Mutations in a nanobody against a small CPxCG-related zinc finger protein

The target was a small CPxCG-related zinc finger protein.

Target sequence: MPRITNWKRESRTPTLAYRNTETGARAVLHRAPGSYRYKWRGVILVDGYPVWSRGYETKDAKSFRDELRDRPAPELSCPECPNSDVATGGKTADGAKVQRWFECRSCGYEASSRIVYGAER

Starting nanobody (VHH), numbered sequentially along the chain: EVQLQESGGGLVQAGGSLRLSCAASGSISSNYRAGWYRQAPGKQREVVAVINKDGKLYYVDSVKGRFTISRDNAKNTVYLQMNSLKPEDTAVYYCNVQENPIDAIYEWGKGTLVTVSS

Structure prediction before any mutation:
Amino acid sequence: MPRITNWKRESRTPTLAYRNTETGARAVLHRAPGSYRYKWRGVILVDGYPVWSRGYETKDAKSFRDELRDRPAPELSCPECPNSDVATGGKTADGAKVQRWFECRSCGYEASSRIVYGAER
Amino acid sequence: EVQLQESGGGLVQAGGSLRLSCAASGSISSNYRAGWYRQAPGKQREVVAVINKDGKLYYVDSVKGRFTISRDNAKNTVYLQMNSLKPEDTAVYYCNVQENPIDAIYEWGKGTLVTVSS
């Protein structure tokens, strides 16, 4: 199994999941339910908030691990710009269990997740 | 699918100007966030300029007043006008678009090289 600096694998199937050993962040590559253009979604969660997300057409574990390699100590901060003026939130959306979001108020970067944090159903 | 093609890079003397273009083809909405990023050898990729879905702009401090990002929605093209170029602007420039944060579509171009000679 390829090793990733500061990331310890927690599961491989049905979702690929890692825990960051420096910050406690969680990274998950999971199947996106419903009719999506991208059938898989990668997300990095800090304190349960998505600070980074990306869609994938397939379960592209290699590309996902490359993104983790670039982020050895993710924090609750903008992944694109050097500013730290960030906002987080969450709600129960119609028909959805839980949604959380992340926004950088400086550059406008956004990320979101529908993963229930700490719960594996 | 969306495909991105950057163009407009080249060799230019310090103080000169270049205009980069990023043409998006395929099925893309008119409501997208687009940005220019750059990577110099041995450095991490950094944000240069962003035009958000609502039209709000962001520039990294080192290019404010010299670079201008713009978008032509009729052509699905994003531009970066680079004036008063400096040797430290030398890098490969990439564009990226993001349509929907829930179904995040992060498309990258192959990049275009900008070399600024002193």

Every structure, and every gain, loss or unchanged result, was estimated by computation rather than measured.

Mutant 1 carried Q98R and A104G in CDR3 and scored above the starting design, becoming the current lead. The binder's Q98 had hydrogen-bonded to the backbone of target E110. The longer arginine kept that bond, added bonds to the backbone and side chain of target S53, and lay against target Y109. G104 lost alanine's backbone bond to target G55 and only grazed target Y38. Arginine's reach seemed the likelier benefit, although the mutations were not separated.

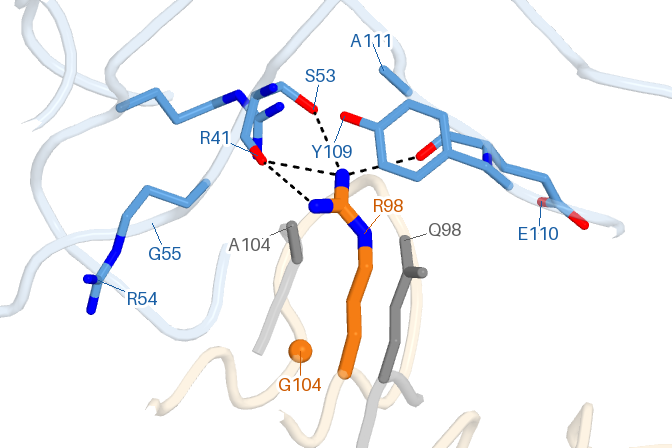
Q98R and A104G near target S53, G55, Y109 and E110, with old side chains gray, new ones orange and target residues blue. Throughout, dashed lines are the polar contacts of just the one model drawn; the text follows the consensus of the predictions, so the two can differ.

Mutant 2, R33N in CDR1 with Y58L in CDR2, scored far below the current lead. The binder's R33 had formed a salt bridge with target E80, bonded to the backbone of target C107 and G108, and rested against C107 and Y109. The short, neutral asparagine kept only the G108 bond. Leucine retained tyrosine's contact with target C81 but not C107. Bonds from CDR3 also disappeared, suggesting that the disturbance spread.

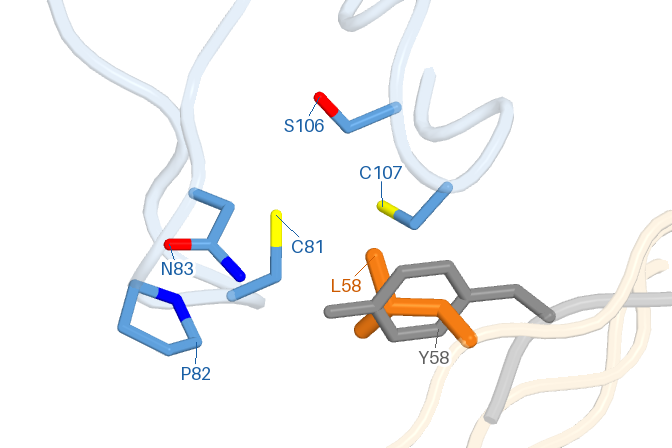
Y58L beside target C81, P82 and C107.

Mutant 3 combined R98Y and Y106H in CDR3 and was disfavored by the calculation. Tyrosine at 98 still engaged target Y109 and E110 but lost the bonds to S53. The binder's Y106 had bonded to target W52 and R54, whereas histidine only brushed target S53 and R54. Both changes appeared to loosen the hold on the same target strand.

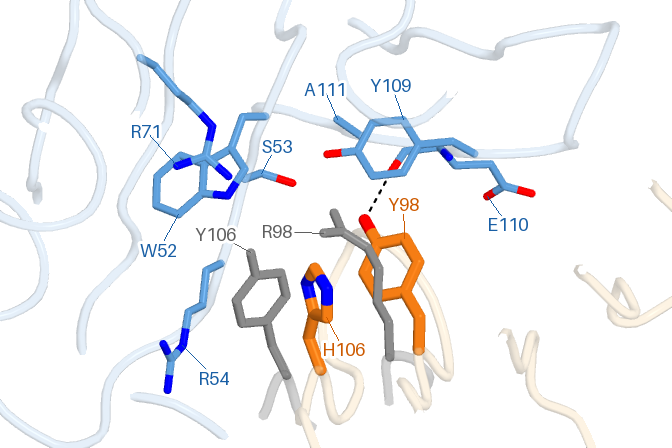
R98Y and Y106H with target W52, S53, R54 and Y109.

With R33Y, K53R, D54S and I102F, mutant 4 fell far below the current lead. No reliable complex emerged, so its new contacts could not be read. In the lead, CDR2 residues K53 and D54 had no stable partner, while I102 in CDR3 touched target Y36. Losing the positive charge that faced target E80 was one plausible cause.

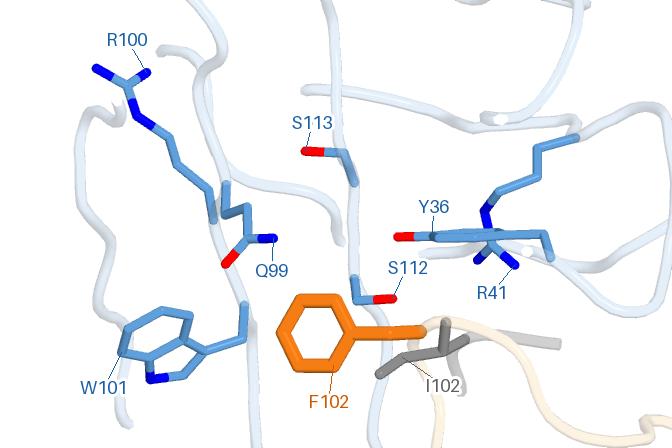
I102F near target Y36, R41 and S112.

Mutant 5, R33V with P101K, was strongly disfavored and could not be placed on the target with confidence. The binder's P101 had nestled against target E110, A111 and S112, with its backbone bonded to target R41, S53 and S112. Lysine may have relaxed that part of CDR3, while valine could supply none of arginine's polar side-chain contacts.

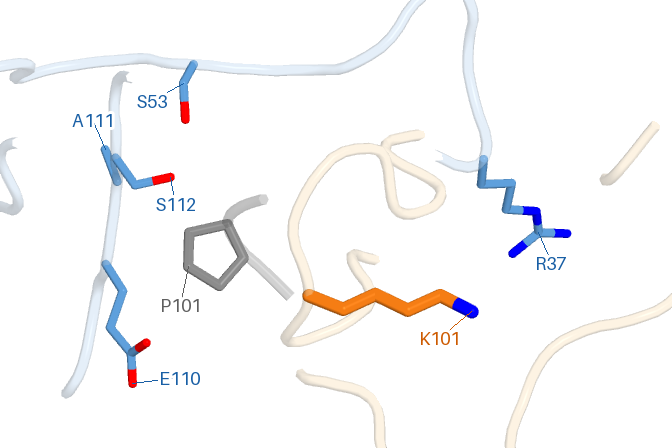
P101K, laid onto the earlier design's pose, near target S53, E110, A111 and S112.

R33L and N52S, in mutant 6, scored far below the current lead, and the binding geometry was uncertain. Both original residues had hydrogen-bonded to the backbone of target C107. Leucine has no polar side-chain group and serine is shorter than asparagine, so CDR1 and CDR2 may have lost that attachment together.

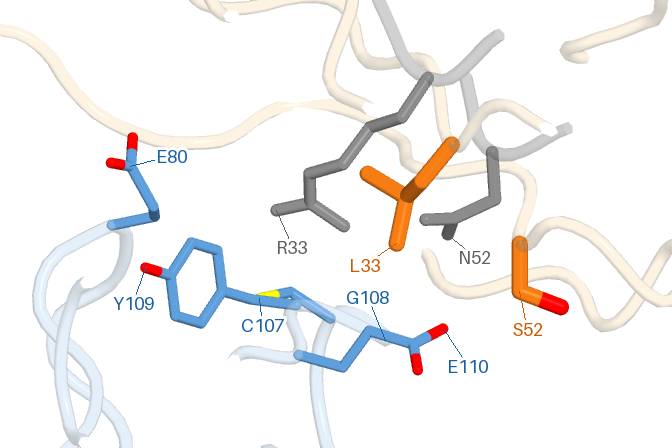
R33L and N52S facing target E80, C107 and G108.

Mutant 7 introduced N52Q and P101G, and the calculation disfavored it. Glutamine preserved the bond to the backbone of target C107 and leaned against that residue, but the binder's R33 lost its own contacts there. Glycine reduced proline's snug fit to a glancing contact with target E110. Crowding by glutamine or a floppier CDR3 could have been responsible.

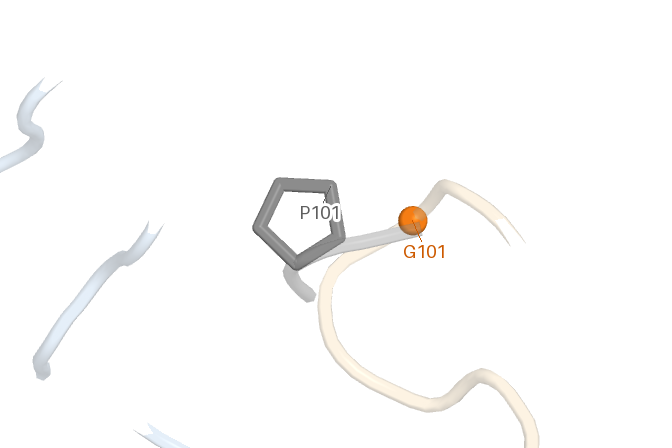
P101G, with the old binder laid onto the new pose and no target residue near enough to draw.

For mutant 8, R33A with Y106S, the score lay far below the current lead's. The complex was too uncertain to interpret. Both mutations shortened large side chains, presumably giving up the salt bridge to target E80 on one side of the site and the contacts with target W52 and R54 on the other.

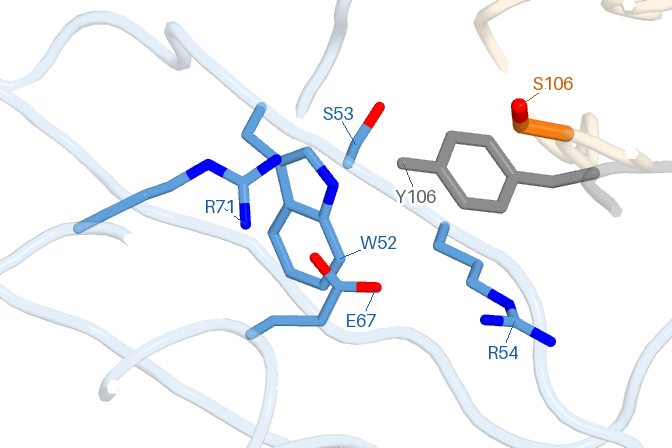
Y106S near target W52, S53 and R54.

Mutant 9, carrying Y58H and P101A, scored below the current lead. Histidine still lay against target C81 and C107, as tyrosine had, but alanine kept no persistent contact. The salt bridge from binder E99 to target R37 also went, as did the contact of binder I102 with target Y36. This suggested that proline's rigid ring helped position its neighbors.

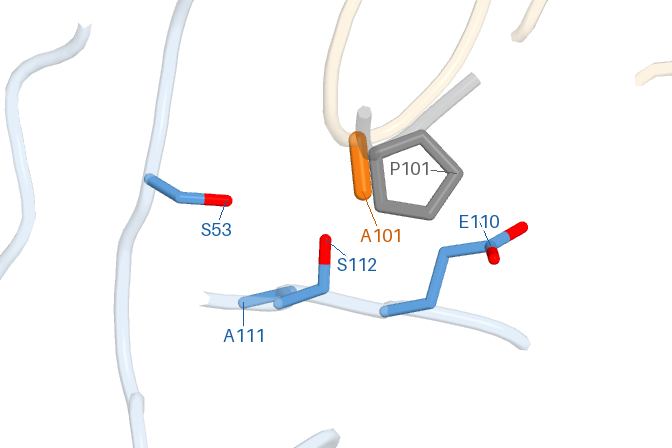
P101A beside target S53, E110, A111 and S112.

Mutant 10 paired R33K with P101W and was heavily disfavored, yielding no dependable arrangement. Lysine kept the charge but lacked the flat guanidinium group that lets arginine bond in several directions. Tryptophan may also have been too bulky for proline's place against the target strand from E110 to S112.

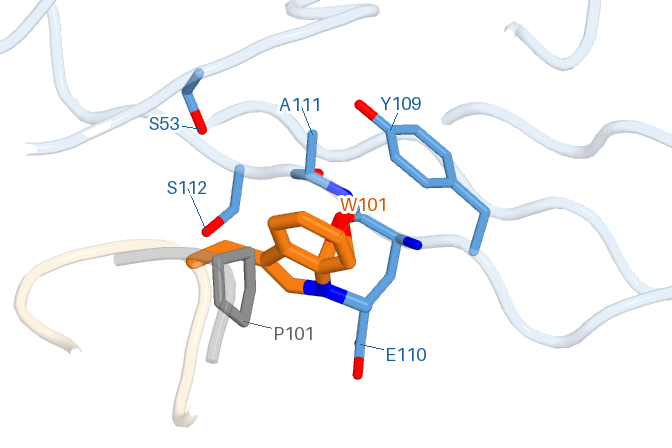
P101W against target Y109, E110, A111 and S112.

Y58L, R98G, I102V and D103A together put mutant 11 far below the current lead, without a trustworthy model of the complex. Every replacement was smaller, trimming side chains that had met target C81 and C107 (from binder position 58), S53 and Y109 (98), Y36 (102), and Y36 and R37 (103). Keeping the binder's R33 was evidently not enough.

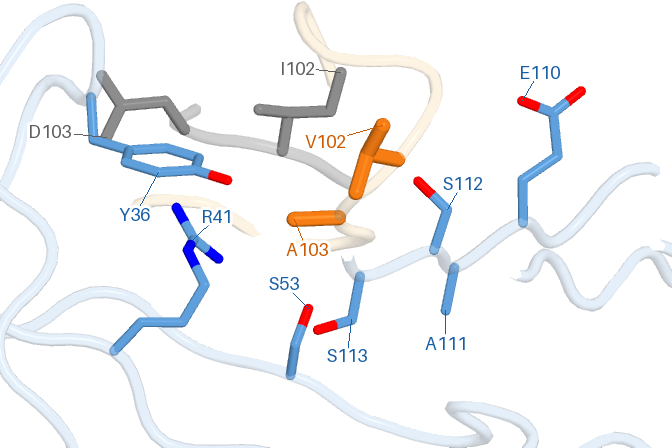
I102V and D103A near target Y36, R41 and S112.

Mutant 12, R33S with E99Q, was strongly disfavored by the calculation, and its placement was unresolved. The mutations removed the binder's charges from the salt bridges to target E80 and R37, respectively. Neutral polar groups apparently could not stand in for both at once.

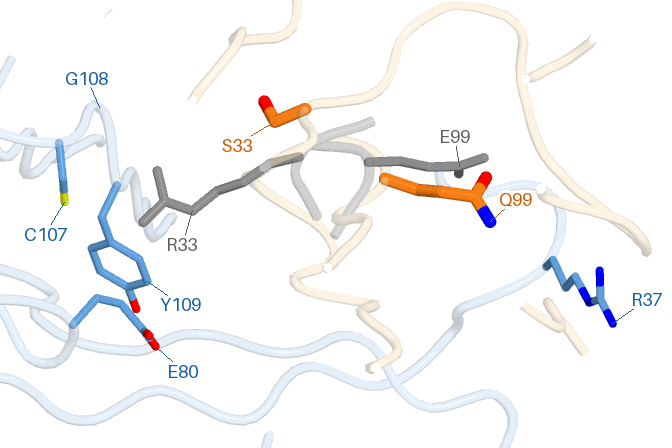
R33S and E99Q with target R37, E80 and C107.

In mutant 13, R33K and E99L scored far below the current lead. No convincing complex formed in the model. Leucine could not pair with target R37 as glutamate had. Lysine again failed to preserve the result seen with arginine, though its own share of the loss remained unknown.

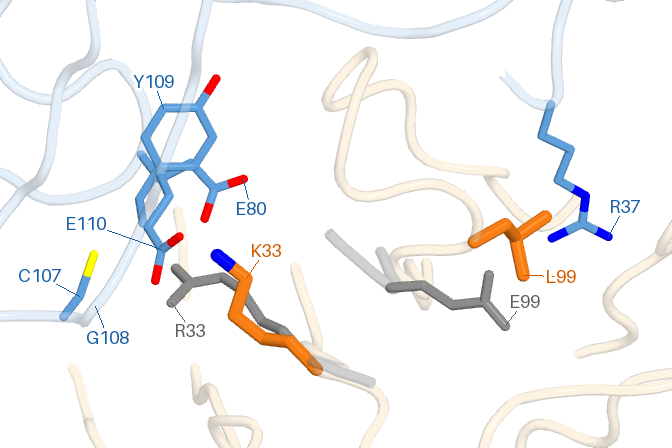
R33K and E99L, laid onto the earlier design's pose, near target R37, E80 and G108.

Mutant 14, N52D with Y106D, scored about level with the current lead and was not carried forward. The binder's D52 only skimmed target C107 and G108, and D106 exchanged contacts with target W52 and R54 for a backbone bond to target Y38. The salt bridges from binder R33 and E99 were lost, while binder E107 gained a bond to Y38. The contacts did not explain why so much loss cost so little.

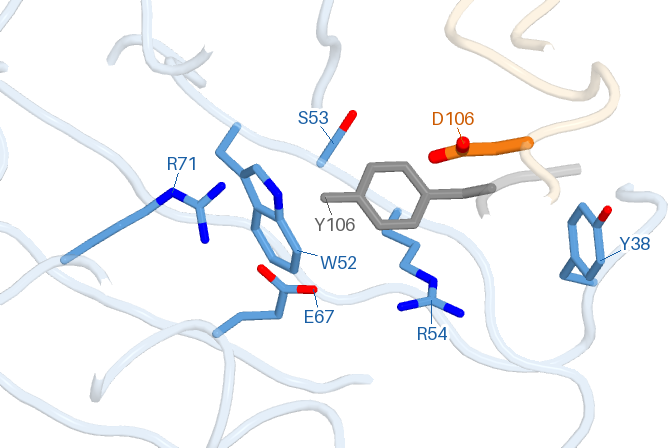
Y106D among target Y38, W52, R54 and R71.

K53R and I102F, in mutant 15, were neither favored nor disfavored, and the current lead stayed. The binder's R53 made a salt bridge to target E110, where lysine had made no lasting contact. F102 kept the backbone bond to target R41 and traded contact with target Y36 for packing and a backbone bond at S112. Tolerance of this pair pointed to R33Y or D54S as the problem in mutant 4.

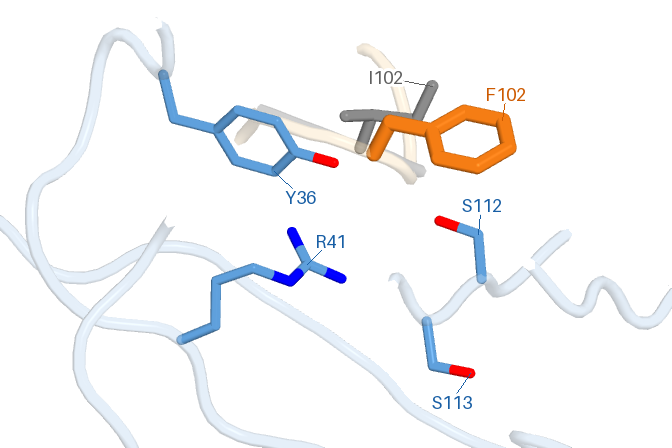
I102F with target Y36, R41, S112 and S113.

Mutant 16 contained R33N, R98T, I105A and Y106R and scored far below the current lead. Its orientation on the target was not established. It removed the long arginines that had reached target E80 and S53 and shortened a side chain that had touched target R37. The new R106 may also have been repelled by target R54.

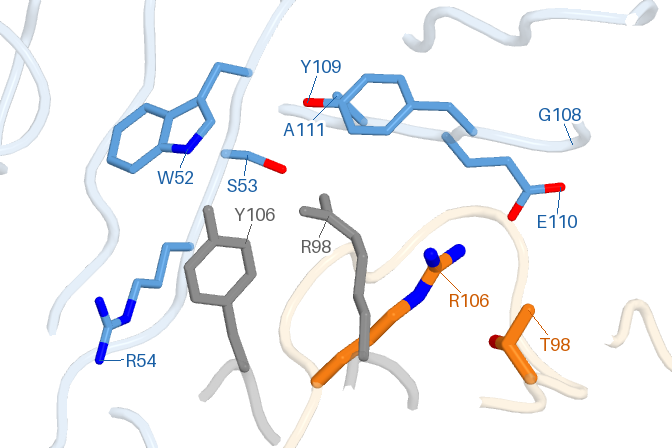
Y106R and R98T near target W52, S53, R54 and Y109.

Mutant 17, with R33L, V50L, N96T and I102R, was sharply disfavored and gave no interpretable interface. The binder's V50 had been marginally in contact with target C107, and N96 had no consistent partner. Loss of R33 was the simplest explanation, although a new positive charge near target R41, or altered packing within the nanobody, could have contributed.

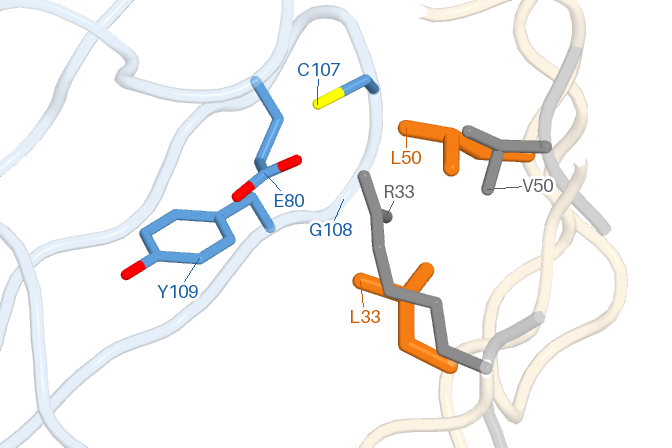
R33L and V50L beside target E80, C107 and Y109.

Mutant 18 joined K53R and I102F with I105G and Y106E, scored above the current lead, and replaced it. The binder's R53 again paired with target E110, and F102 met target S112. G105 gave up isoleucine's contact with target R37. E106 lost the bond to target W52 but kept the backbone bond and packing at target R54, whose positive charge may have offset the nearby target E67. Binder S27 and E99 gained bonds to target R37 and Y38, respectively. Since K53R and I102F had been neutral together, the gain probably required I105G, Y106E or both, perhaps by letting CDR3 settle differently.

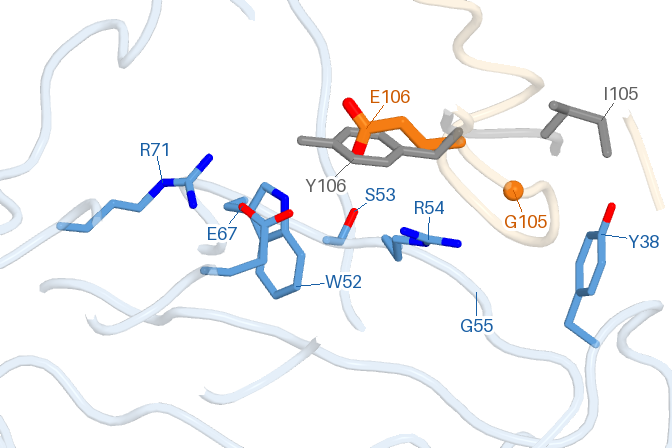
Y106E and I105G among target Y38, R54, G55 and E67.

Mutant 19, S29G in CDR1 with R98M, scored below the new lead. Methionine stayed against target Y109 but could not reproduce arginine's bonds to the backbone of target S53 and E110. Glycine lost serine's faint contact with target R37, and the backbone bond from binder S27 to that residue also vanished. Either loss could have mattered.

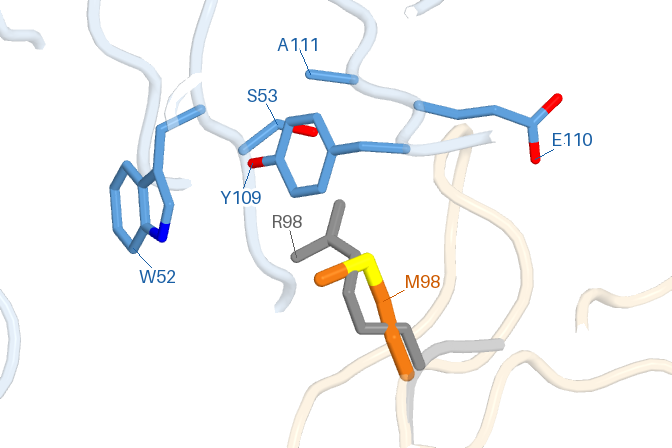
R98M near target S53, Y109 and E110.

The best design was mutant 18, which carried K53R, Q98R, I102F, A104G, I105G and Y106E. It scored far above the start, and its interface was predicted with moderate confidence.

Final sequence: EVQLQESGGGLVQAGGSLRLSCAASGSISSNYRAGWYRQAPGKQREVVAVINRDGKLYYVDSVKGRFTISRDNAKNTVYLQMNSLKPEDTAVYYCNVRENPFDGGEEWGKGTLVTVSS

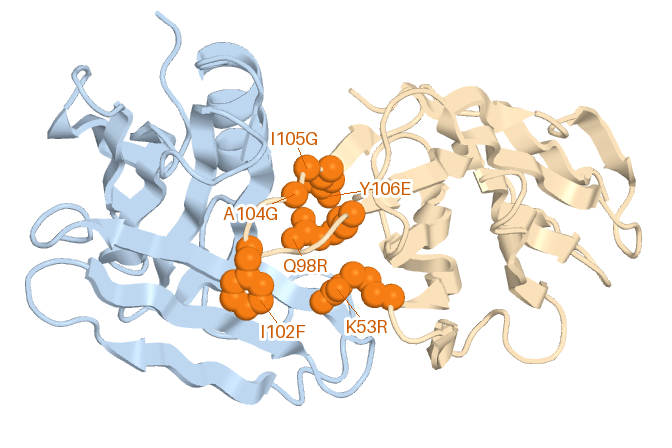
The final complex, with the target pale blue, the binder pale orange and side chains that differ from the start as orange spheres.

Against this target, the predictions favored arginines at binder positions 33 and 98, where they could bond to exposed target backbone and lie against Y109, with R33 also pairing with target E80. Proline was preferred at 101, against the target strand from E110 to S112. Every mutant that replaced one of these residues scored lower, and far lower whenever R33 was involved, although none was changed alone. In support, the favored designs kept binder Y37, V47 and Y58 around target E80, C81 and C107, a hydrogen-bonding asparagine at 52, and an acidic E99 opposite target R37.

The calculations allowed more freedom elsewhere in the binder. Position 53 accepted lysine or arginine, and 102 accepted isoleucine or phenylalanine. Glycines at 104 and 105, and a glutamate at 106 beside target R54, appeared in favored combinations. The predictions argued against replacing R33, even with lysine, against trading R98's hydrogen bonds for hydrophobic contact, against removing the proline at 101, and against shortening several contact side chains at once.